Side-chain substitutions in a minibinder against a secreted protein

The site on this target, a secreted protein, posed a problem of mixed chemistry. Its tryptophan, proline and valine side chains lay among charges, amides and loop backbone, so a binder had to cover nonpolar surface while accommodating groups that would otherwise bond to water. All structures and binding effects described here were predicted by computation, not measured.

Target sequence: MGDIATRELISLADDEGNSVTVTVLGRHPQWNAGLDAAIAVRTPFVSGRVALVLSTPELECWADALNRLDTGEDVAWMDQGRGPAVRIQLSGERGCPEVVVEDESGSMVTVRVPLALPDGWIAAHQQRVRRVMAYWVPMLSAD

Starting minibinder, 92 residues: GKEKLKVTLTLKGYPPVEVEIEVDVEKKNNLIMIIVDLGGKWQRVVVFVQIDKDKKKWKIGADWGNVLVFKEFDMKDISLKDALNDVLKELR

Predicted complex (target, then binder):
């Protein structure tokens, strides 16, 4: 089983107790091309968790989204299906990044979290997605 | 050899759409991404095709976000194209 470095695909947190994380939980029990994962939102006011399934293309799309963020572009990830989606706006109402989690397949709840992210967060996540993919993607091709 | 197959994709809330996908029937595993514009909204479906020649089975999965369909078929009973159509009509 992978450790934290290969399981935490997204870990966006400020120093005020707000965070949005996406964690790989393991291989999907029935679809061997997929990983079970969860999106978790935590704030002092609310917390929530929603399940999702990730395959290699979704991981590649997240890597591409990080490249677009690095050029100053706002992104949406997982927004082309019925499942939960994550949007990131680099300059929200408070002048800091704003992460939006939309649970379109279930609760229909949207959570918007402003996060004063540390410098270099995009580059750190680019390294993180490479480590996650290097560990999990070969396992998704195995019989 | 690679085969080009016309299949029908039916996503709940959208009209059926015909798409062409490419499957390499000499590979055990194919991962195919379908991206279509449906009324100005891009939709994305990931299709997994496992061709088990030893057991003579098609193992096909499709994922439209949190909507996952997985089915297994005997090659004697159904063609790859018809098996794909069967899976892709159930994305609800």
């Amino acid at each position: 089983m992978g450790d934290i470095a290969t399981r935490e695909l997204i870990s966006l947190a400020d120093d005020e107790g707000n965070s949005v994380t996406v964690t790989v939980l393991g291989r999907h029990p029935q679809w061997n091309a997929g990983l079970d994962a969860a999106i978790a939102v935590r704030t002092p006011f609310v917390s929530g968790r929603v399940a999702l399934v990730l395959s290699t293309p979704e991981l590649e799309c997240w890597a591409d989204a990080l490249n677009r963020l690095d050029t100053g572009e706002d992104v949406a990830w997982m927004d082309q299906g019925r499942g939960p989606a994550v949007r990131i706006q680099l300059s929200g109402e408070r002048g800091c990044p704003e992460v939006v989690v939309e649970d379109e397949s279930g609760s229909m709840v949207t959570v918007r979290v402003p996060l004063a992210l540390p410098d270099g967060w995009i580059a750190a996540h680019q390294q993180r997605v490479r480590r996650v993919m290097a560990y999990w993607v070969p396992m998704l091709s195995a019989d | 050899g690679k085969e080009k197959l016309k299949v029908t994709l039916t996503l709940k809330g959208y009209p059926p759409v015909e798409v062409e996908i490419e499957v390499d029937v000499e590979k055990k595993n194919n991962l195919i991404m379908i991206i279509v514009d449906l009324g100005g909204k891009w939709q994305r479906v990931v299709v997994f095709v496992q061709i088990d020649k030893d057991k003579k089975k098609w193992k096909i999965g499709a994922d439209w976000g949190n909507v996952l369909v997985f089915k297994e078929f005997d090659m004697k009973d159904i063609s790859l194209k018809d098996a794909l159509n069967d899976v892709l009509k159930e994305l609800r």

Each mutant was made from, and compared with, the best design so far, called the parent.

1. When arginine was put in place of Lys28 and phenylalanine in place of Val46, predicted affinity fell sharply. Binder Lys28 had rested against target Asp143, and Val46, on the binder's fourth strand, against target Trp31 and Pro57. The mutant could not be placed reliably on the target. A phenyl ring may have been too large for the valine's space, although the arginine could also have contributed. The parent was kept.

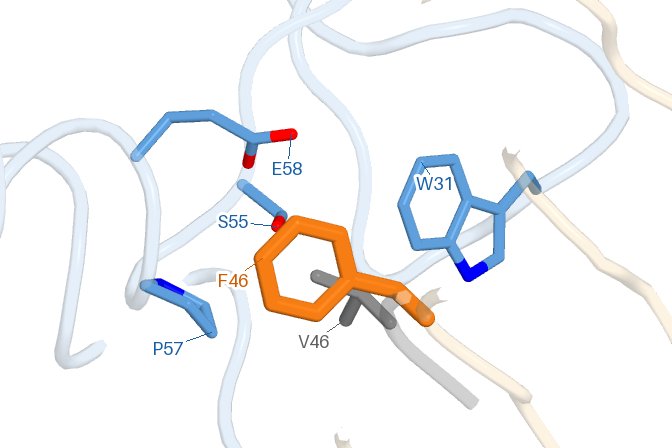
Phenylalanine (new side chain, orange) in place of Val46 (old side chain, gray), with target Trp31, Ser55, Pro57 and Glu58 in blue. Dashes in these pictures mark polar contacts in a single prediction; only those that persist from model to model count as bonds in the text.

2. Against the target, the mutant with valine in place of Phe70 was predicted to perform on par with the parent. The phenylalanine had only grazed target Gln30 and Trp31, whereas valine packed against Trp31. Binder Lys59 and Asn66 also gained hydrogen bonds to the target backbone. These added contacts brought no evident advantage, and the substitution was set aside.

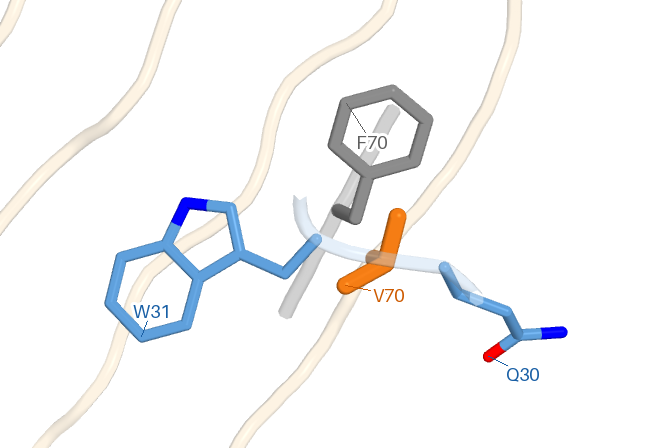
Valine in place of Phe70, with target Gln30 and Trp31.

3. With methionine in place of Trp42 and glutamine in place of Phe48, the binder was predicted to hold the target more firmly. Methionine lay against target Gln80, as tryptophan had. Phe48 had simply covered target Trp31, Asn32 and Ala33, while glutamine hydrogen-bonded to Trp31 and Asn32 and still packed against Trp31 and Ala33. An amide plausibly suited this partly polar loop, though neither substitution was tested alone. Both were carried forward.

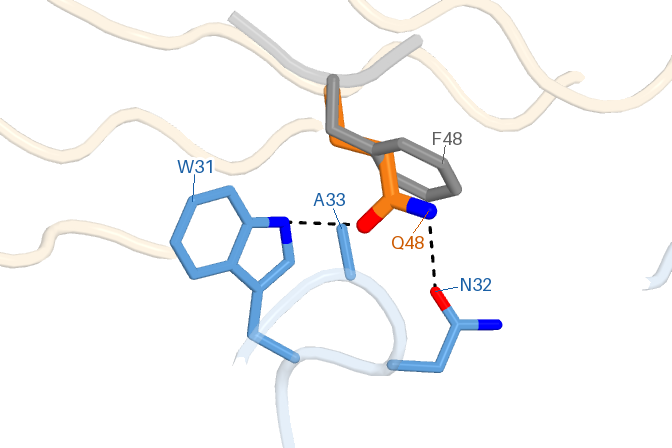
Glutamine in place of Phe48, with target Trp31, Asn32 and Ala33.

4. When tyrosine was put in place of Trp64, computed affinity fell. Both rings lay against target Gly81 and Arg82, but the mutant lacked the parent's backbone hydrogen bond from this position to Arg82. Glycine leaves its backbone open to a flat neighbour, and the broader indole may have covered that stretch better. Tryptophan was retained.

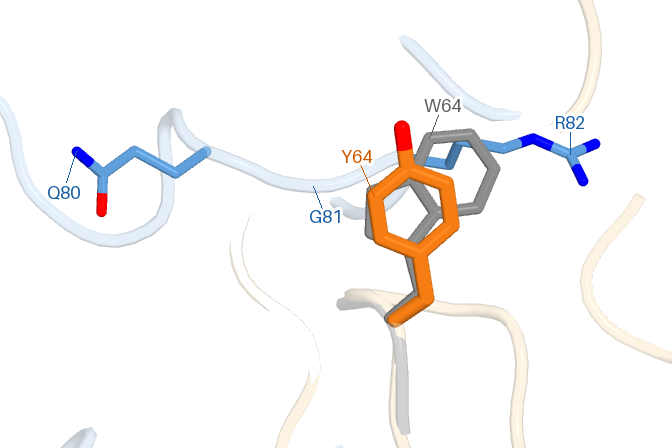
Tyrosine in place of Trp64, with target Gln80, Gly81 and Arg82.

5. The mutant with proline in place of Arg44 and histidine in place of Phe70 performed far worse than the parent in the prediction. Binder Arg44 had packed against target Gln80 and bonded to it backbone to backbone, while Phe70 had made only glancing contact. No dependable model of the complex emerged. Proline lacks an amide hydrogen and fits strands poorly, making it the likelier cause, but histidine could not be excluded. Neither was kept.

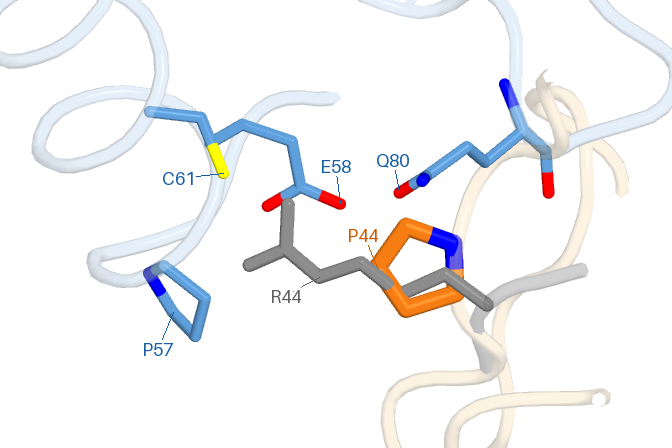
Proline in place of Arg44, laid onto the parent's pose, with target Pro57, Glu58, Cys61 and Gln80.

6. With tyrosine in place of Asp63, the modelled binder held the target less firmly. The aspartate had touched target Trp31 and sat near the like charge of Glu58. Tyrosine removed that pairing, packed against target Trp31, Val53 and Glu58, and hydrogen-bonded to the Val53 backbone. These apparently favorable contacts did not explain the loss, though the large, rigid ring may have been awkward to accommodate. The parent stood.

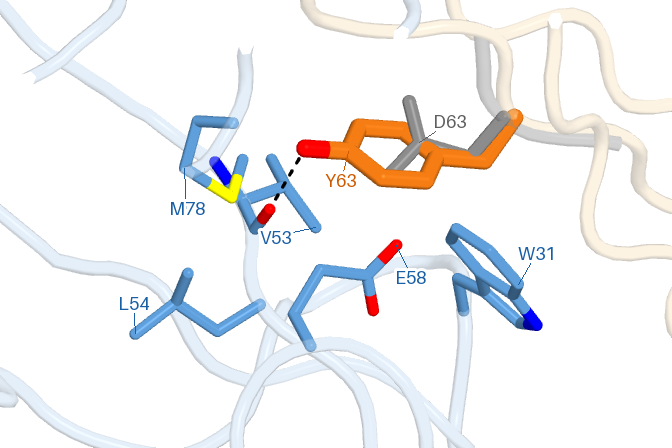
Tyrosine in place of Asp63, with target Trp31, Val53, Leu54, Glu58 and Met78.

7. When lysine was put in place of Gln48, predicted affinity dropped. Lysine kept a hydrogen bond to target Asn32 and contact with Ala33, but lost both the hydrogen bond and the packing with Trp31. Glutamine can accept as well as donate hydrogen bonds, whereas the charged amine of lysine only donates, which probably made it a poorer partner for the indole. Glutamine stayed.

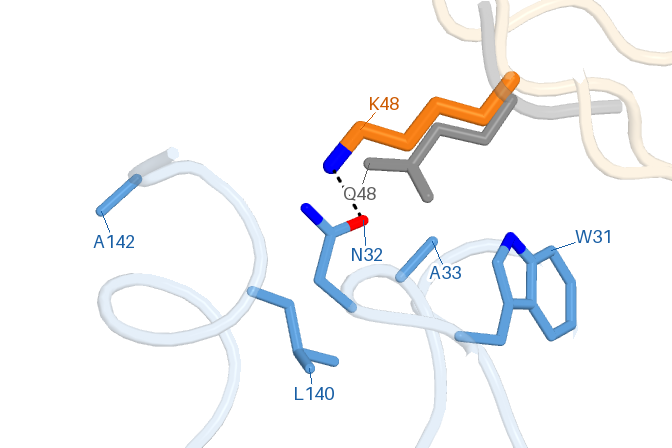
Lysine in place of Gln48, with target Trp31, Asn32, Ala33, Leu140 and Ala142.

8. Against the target, the mutant with histidine in place of Arg44 and methionine in place of Gln48 was computed to perform worse than the parent. Histidine preserved the backbone bond to target Gln80 and added a hydrogen bond to it, although binder Met42 lost touch with that residue. Methionine at 48 covered target Trp31 and Ala33 without glutamine's hydrogen bonds. This was consistent with a preference for the amide, but the two effects could not be separated. Both substitutions were dropped.

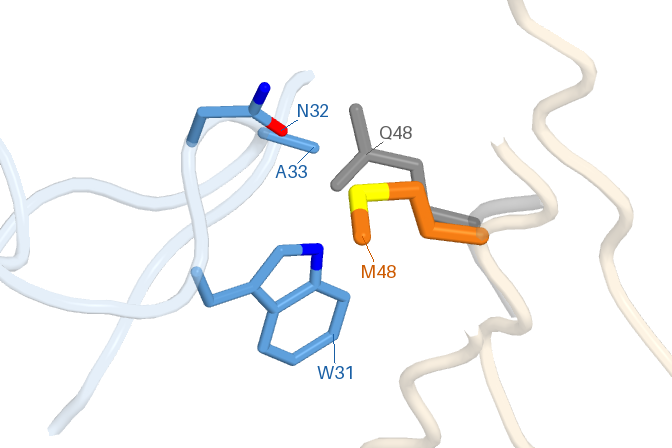
Methionine in place of Gln48, with target Trp31, Asn32 and Ala33.

9. With aspartate in place of Met33, the binder was expected to hold the target more firmly. The methionine, on the binder's third strand, had scarcely reached target Pro57, whereas aspartate settled against it. The shorter side chain may have fitted better beside this helix, but no charge pairing appeared that would explain a preference for an acid. This mutant became the parent.

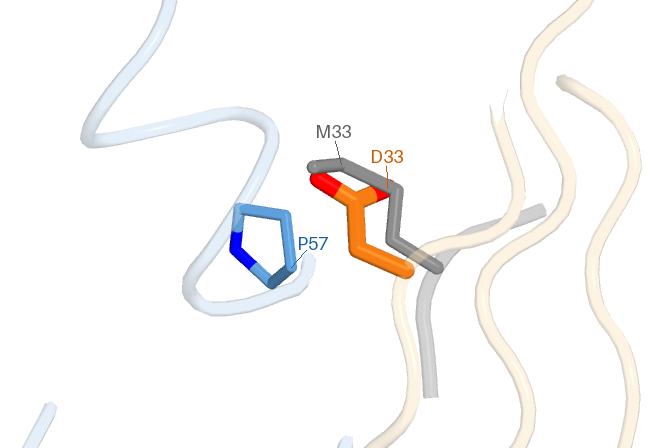
Aspartate in place of Met33, with target Pro57.

10. When phenylalanine was put in place of Asn29 and tyrosine in place of Phe70, modelled affinity fell. Binder position 29 exchanged a backbone hydrogen bond to target Asp143 for packing against Ala33, and the tyrosine merely brushed target Gln30. Binder Gln48 shifted its bond with target Asn32 to that residue's backbone, and binder Asn66 lost its bond to target Val53. Disturbed polar contacts may have outweighed the new packing, and the pair was discarded.

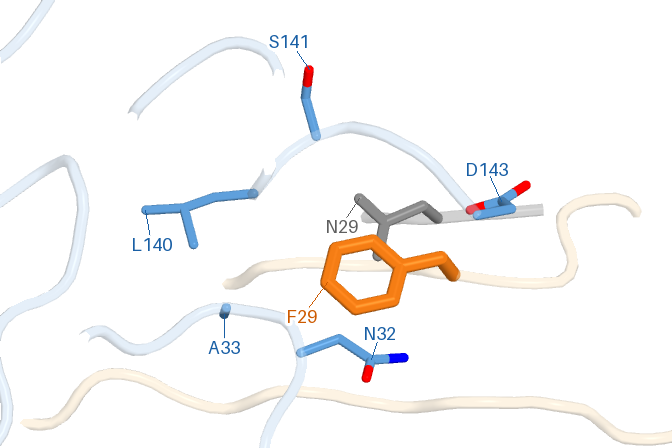
Phenylalanine in place of Asn29, with target Asn32, Ala33, Leu140, Ser141 and Asp143.

11. The mutant with phenylalanine in place of Lys12 and asparagine in place of Val46 was predicted to perform worse than the parent. Phenylalanine kept contact with target Arg82 while removing a neighbouring positive charge. Asparagine still touched target Pro57 and bonded to Ser55 and Glu58, but left Trp31. Stripping water from an amide, or losing a good strand-forming residue, may have cost more than the bonds repaid, although either substitution could have been responsible. Neither was adopted.

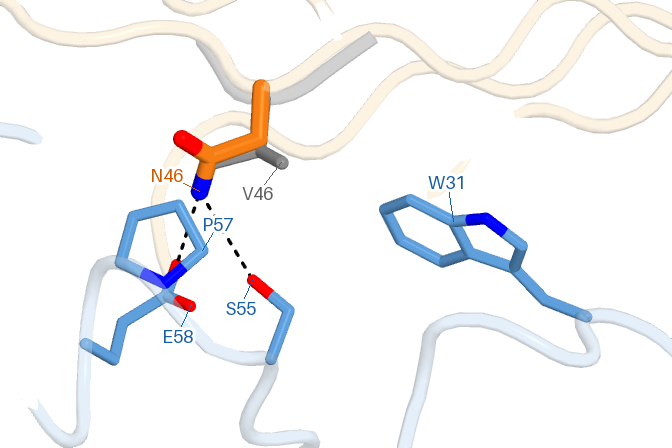
Asparagine in place of Val46, with target Trp31, Ser55, Pro57 and Glu58.

12. With proline in place of Val46, the binder was predicted to hold the target far less firmly. Valine had packed against target Trp31 and Pro57, and no credible bound arrangement was found for the mutant. Proline probably distorted the binder's fourth strand, which also presented Met42, Arg44 and Gln48 to the target. Valine remained.

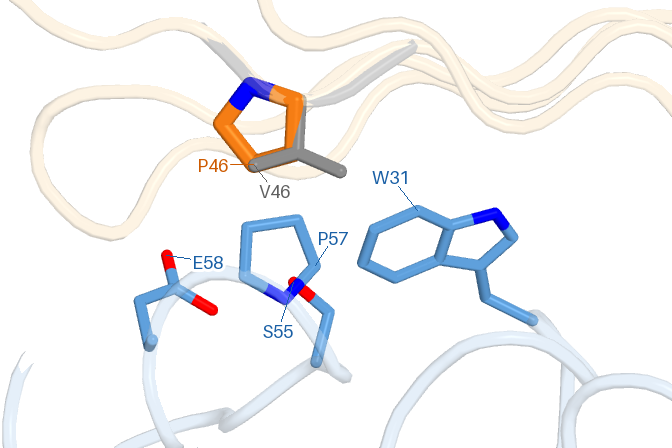
Proline in place of Val46, laid onto the parent's pose, with target Trp31, Ser55, Pro57 and Glu58.

13. When leucine was put in place of Asp63, predicted affinity rose greatly. Leucine kept the contact with target Trp31, reached Val53 and removed the negative charge beside Glu58. The gain came even though binder Val46 lost contact with target Trp31 and binder Trp64 lost its backbone bond to target Arg82. Tyrosine had also removed the charge and reached Val53, so leucine's smaller, wholly nonpolar side chain seemed to make the difference. It was carried forward.

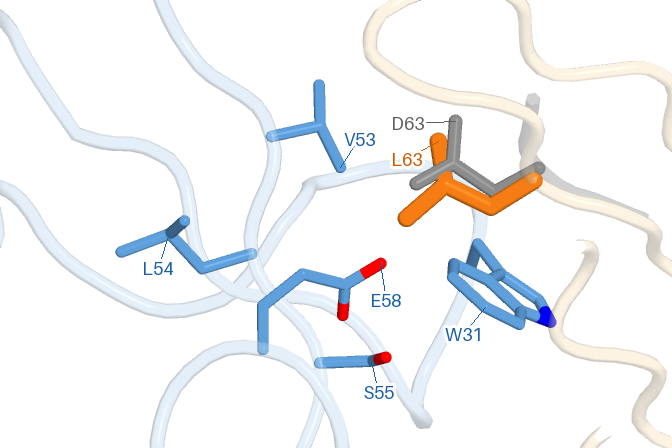
Leucine in place of Asp63, with target Trp31, Val53, Leu54, Ser55 and Glu58.

14. Against the target, the mutant with asparagine in place of Asp54 and valine in place of Phe70 was computed to perform better than the parent. Position 54, in a binder loop, made no lasting target contact in either form, and both residues at 70 packed against target Trp31. The contacts therefore left the gain unexplained. Valine alone had been neutral in mutant 2, but in a different parent, so asparagine could not be given the credit. Both were kept.

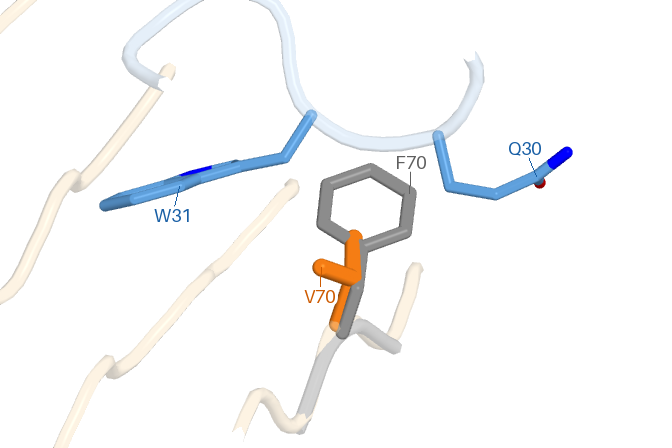
Valine in place of Phe70, with target Gln30 and Trp31.

15. With lysine in place of Asp74, the modelled binder held the target about as firmly as before. Neither side chain engaged the target consistently, which probably explained why reversing the charge mattered little. A backbone hydrogen bond from binder Arg92 to target Arg82 disappeared without apparent cost. The parent was retained.

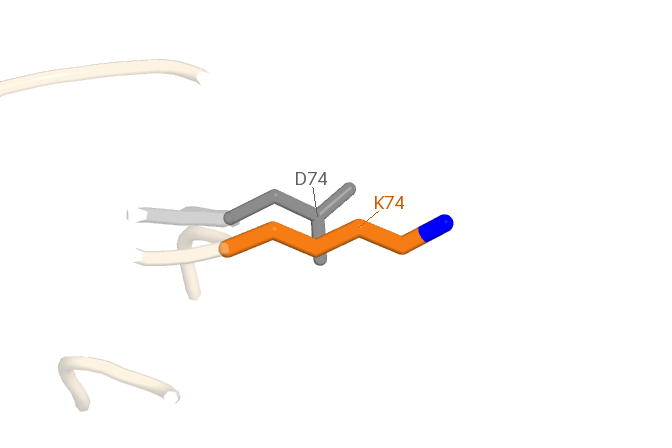
Lysine in place of Asp74, with no target residue close enough to draw.

16. When glutamate was put in place of Pro15 and aspartate in place of Gly39, predicted affinity held roughly steady. Both positions lay in binder loops without persistent target contact before or after, so the new carboxylates presumably faced water. The substitutions were not carried forward.

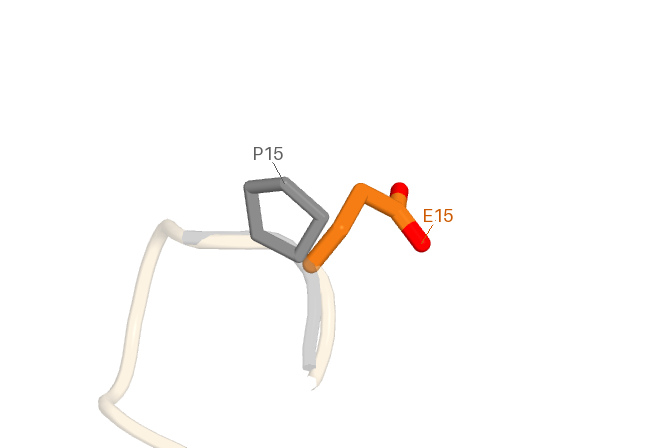
Glutamate in place of Pro15, with no target residue close enough to draw.

The best design overall was mutant 14, predicted to bind far better than the starting minibinder and modelled with a confident interface. It differed from the start by Asp33, Met42, Gln48, Asn54, Leu63 and Val70.

Final sequence: GKEKLKVTLTLKGYPPVEVEIEVDVEKKNNLIDIIVDLGGKMQRVVVQVQIDKNKKKWKIGALWGNVLVVKEFDMKDISLKDALNDVLKELR

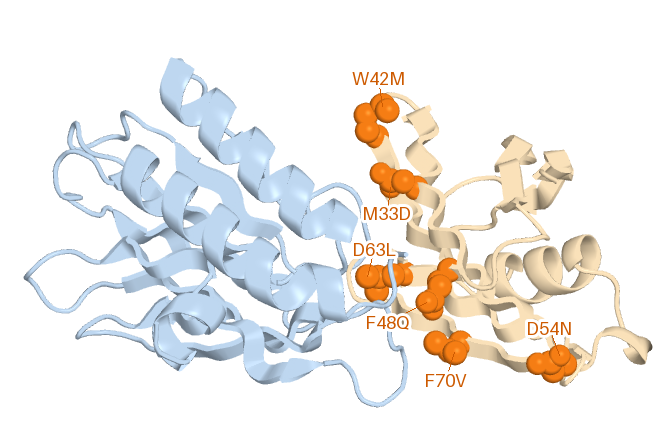
The whole final complex, with the target pale blue, the binder pale orange and the side chains that differ from the start as orange spheres.

The predictions favored a binder that surrounded target Trp31 with both nonpolar packing and hydrogen bonding. The clearest preferences were for a medium-sized aliphatic residue, leucine, at binder position 63, spanning target Trp31 and Val53, and for a glutamine amide at 48, bonding to target Trp31 and Asn32. Binder Leu68 and Val70 completed that patch. Target Pro57 was met by binder Leu31, a compact valine at 46 and aspartate rather than methionine at 33. Along the target loop from Gln80 to Arg82, the favored design had a backbone hydrogen bond from Arg44 and a broad indole at 64, supported by binder Met42, Asn66 and Val67.

The predictions disfavored proline in the binder's fourth strand, aspartate or tyrosine at 63, lysine at 48 and tyrosine at 64. Bulky or polar residues at 46 were also suspect, though tested only alongside other substitutions. Extra contacts alone were a poor guide, and a side chain's size and polarity appeared to matter more than how much it touched.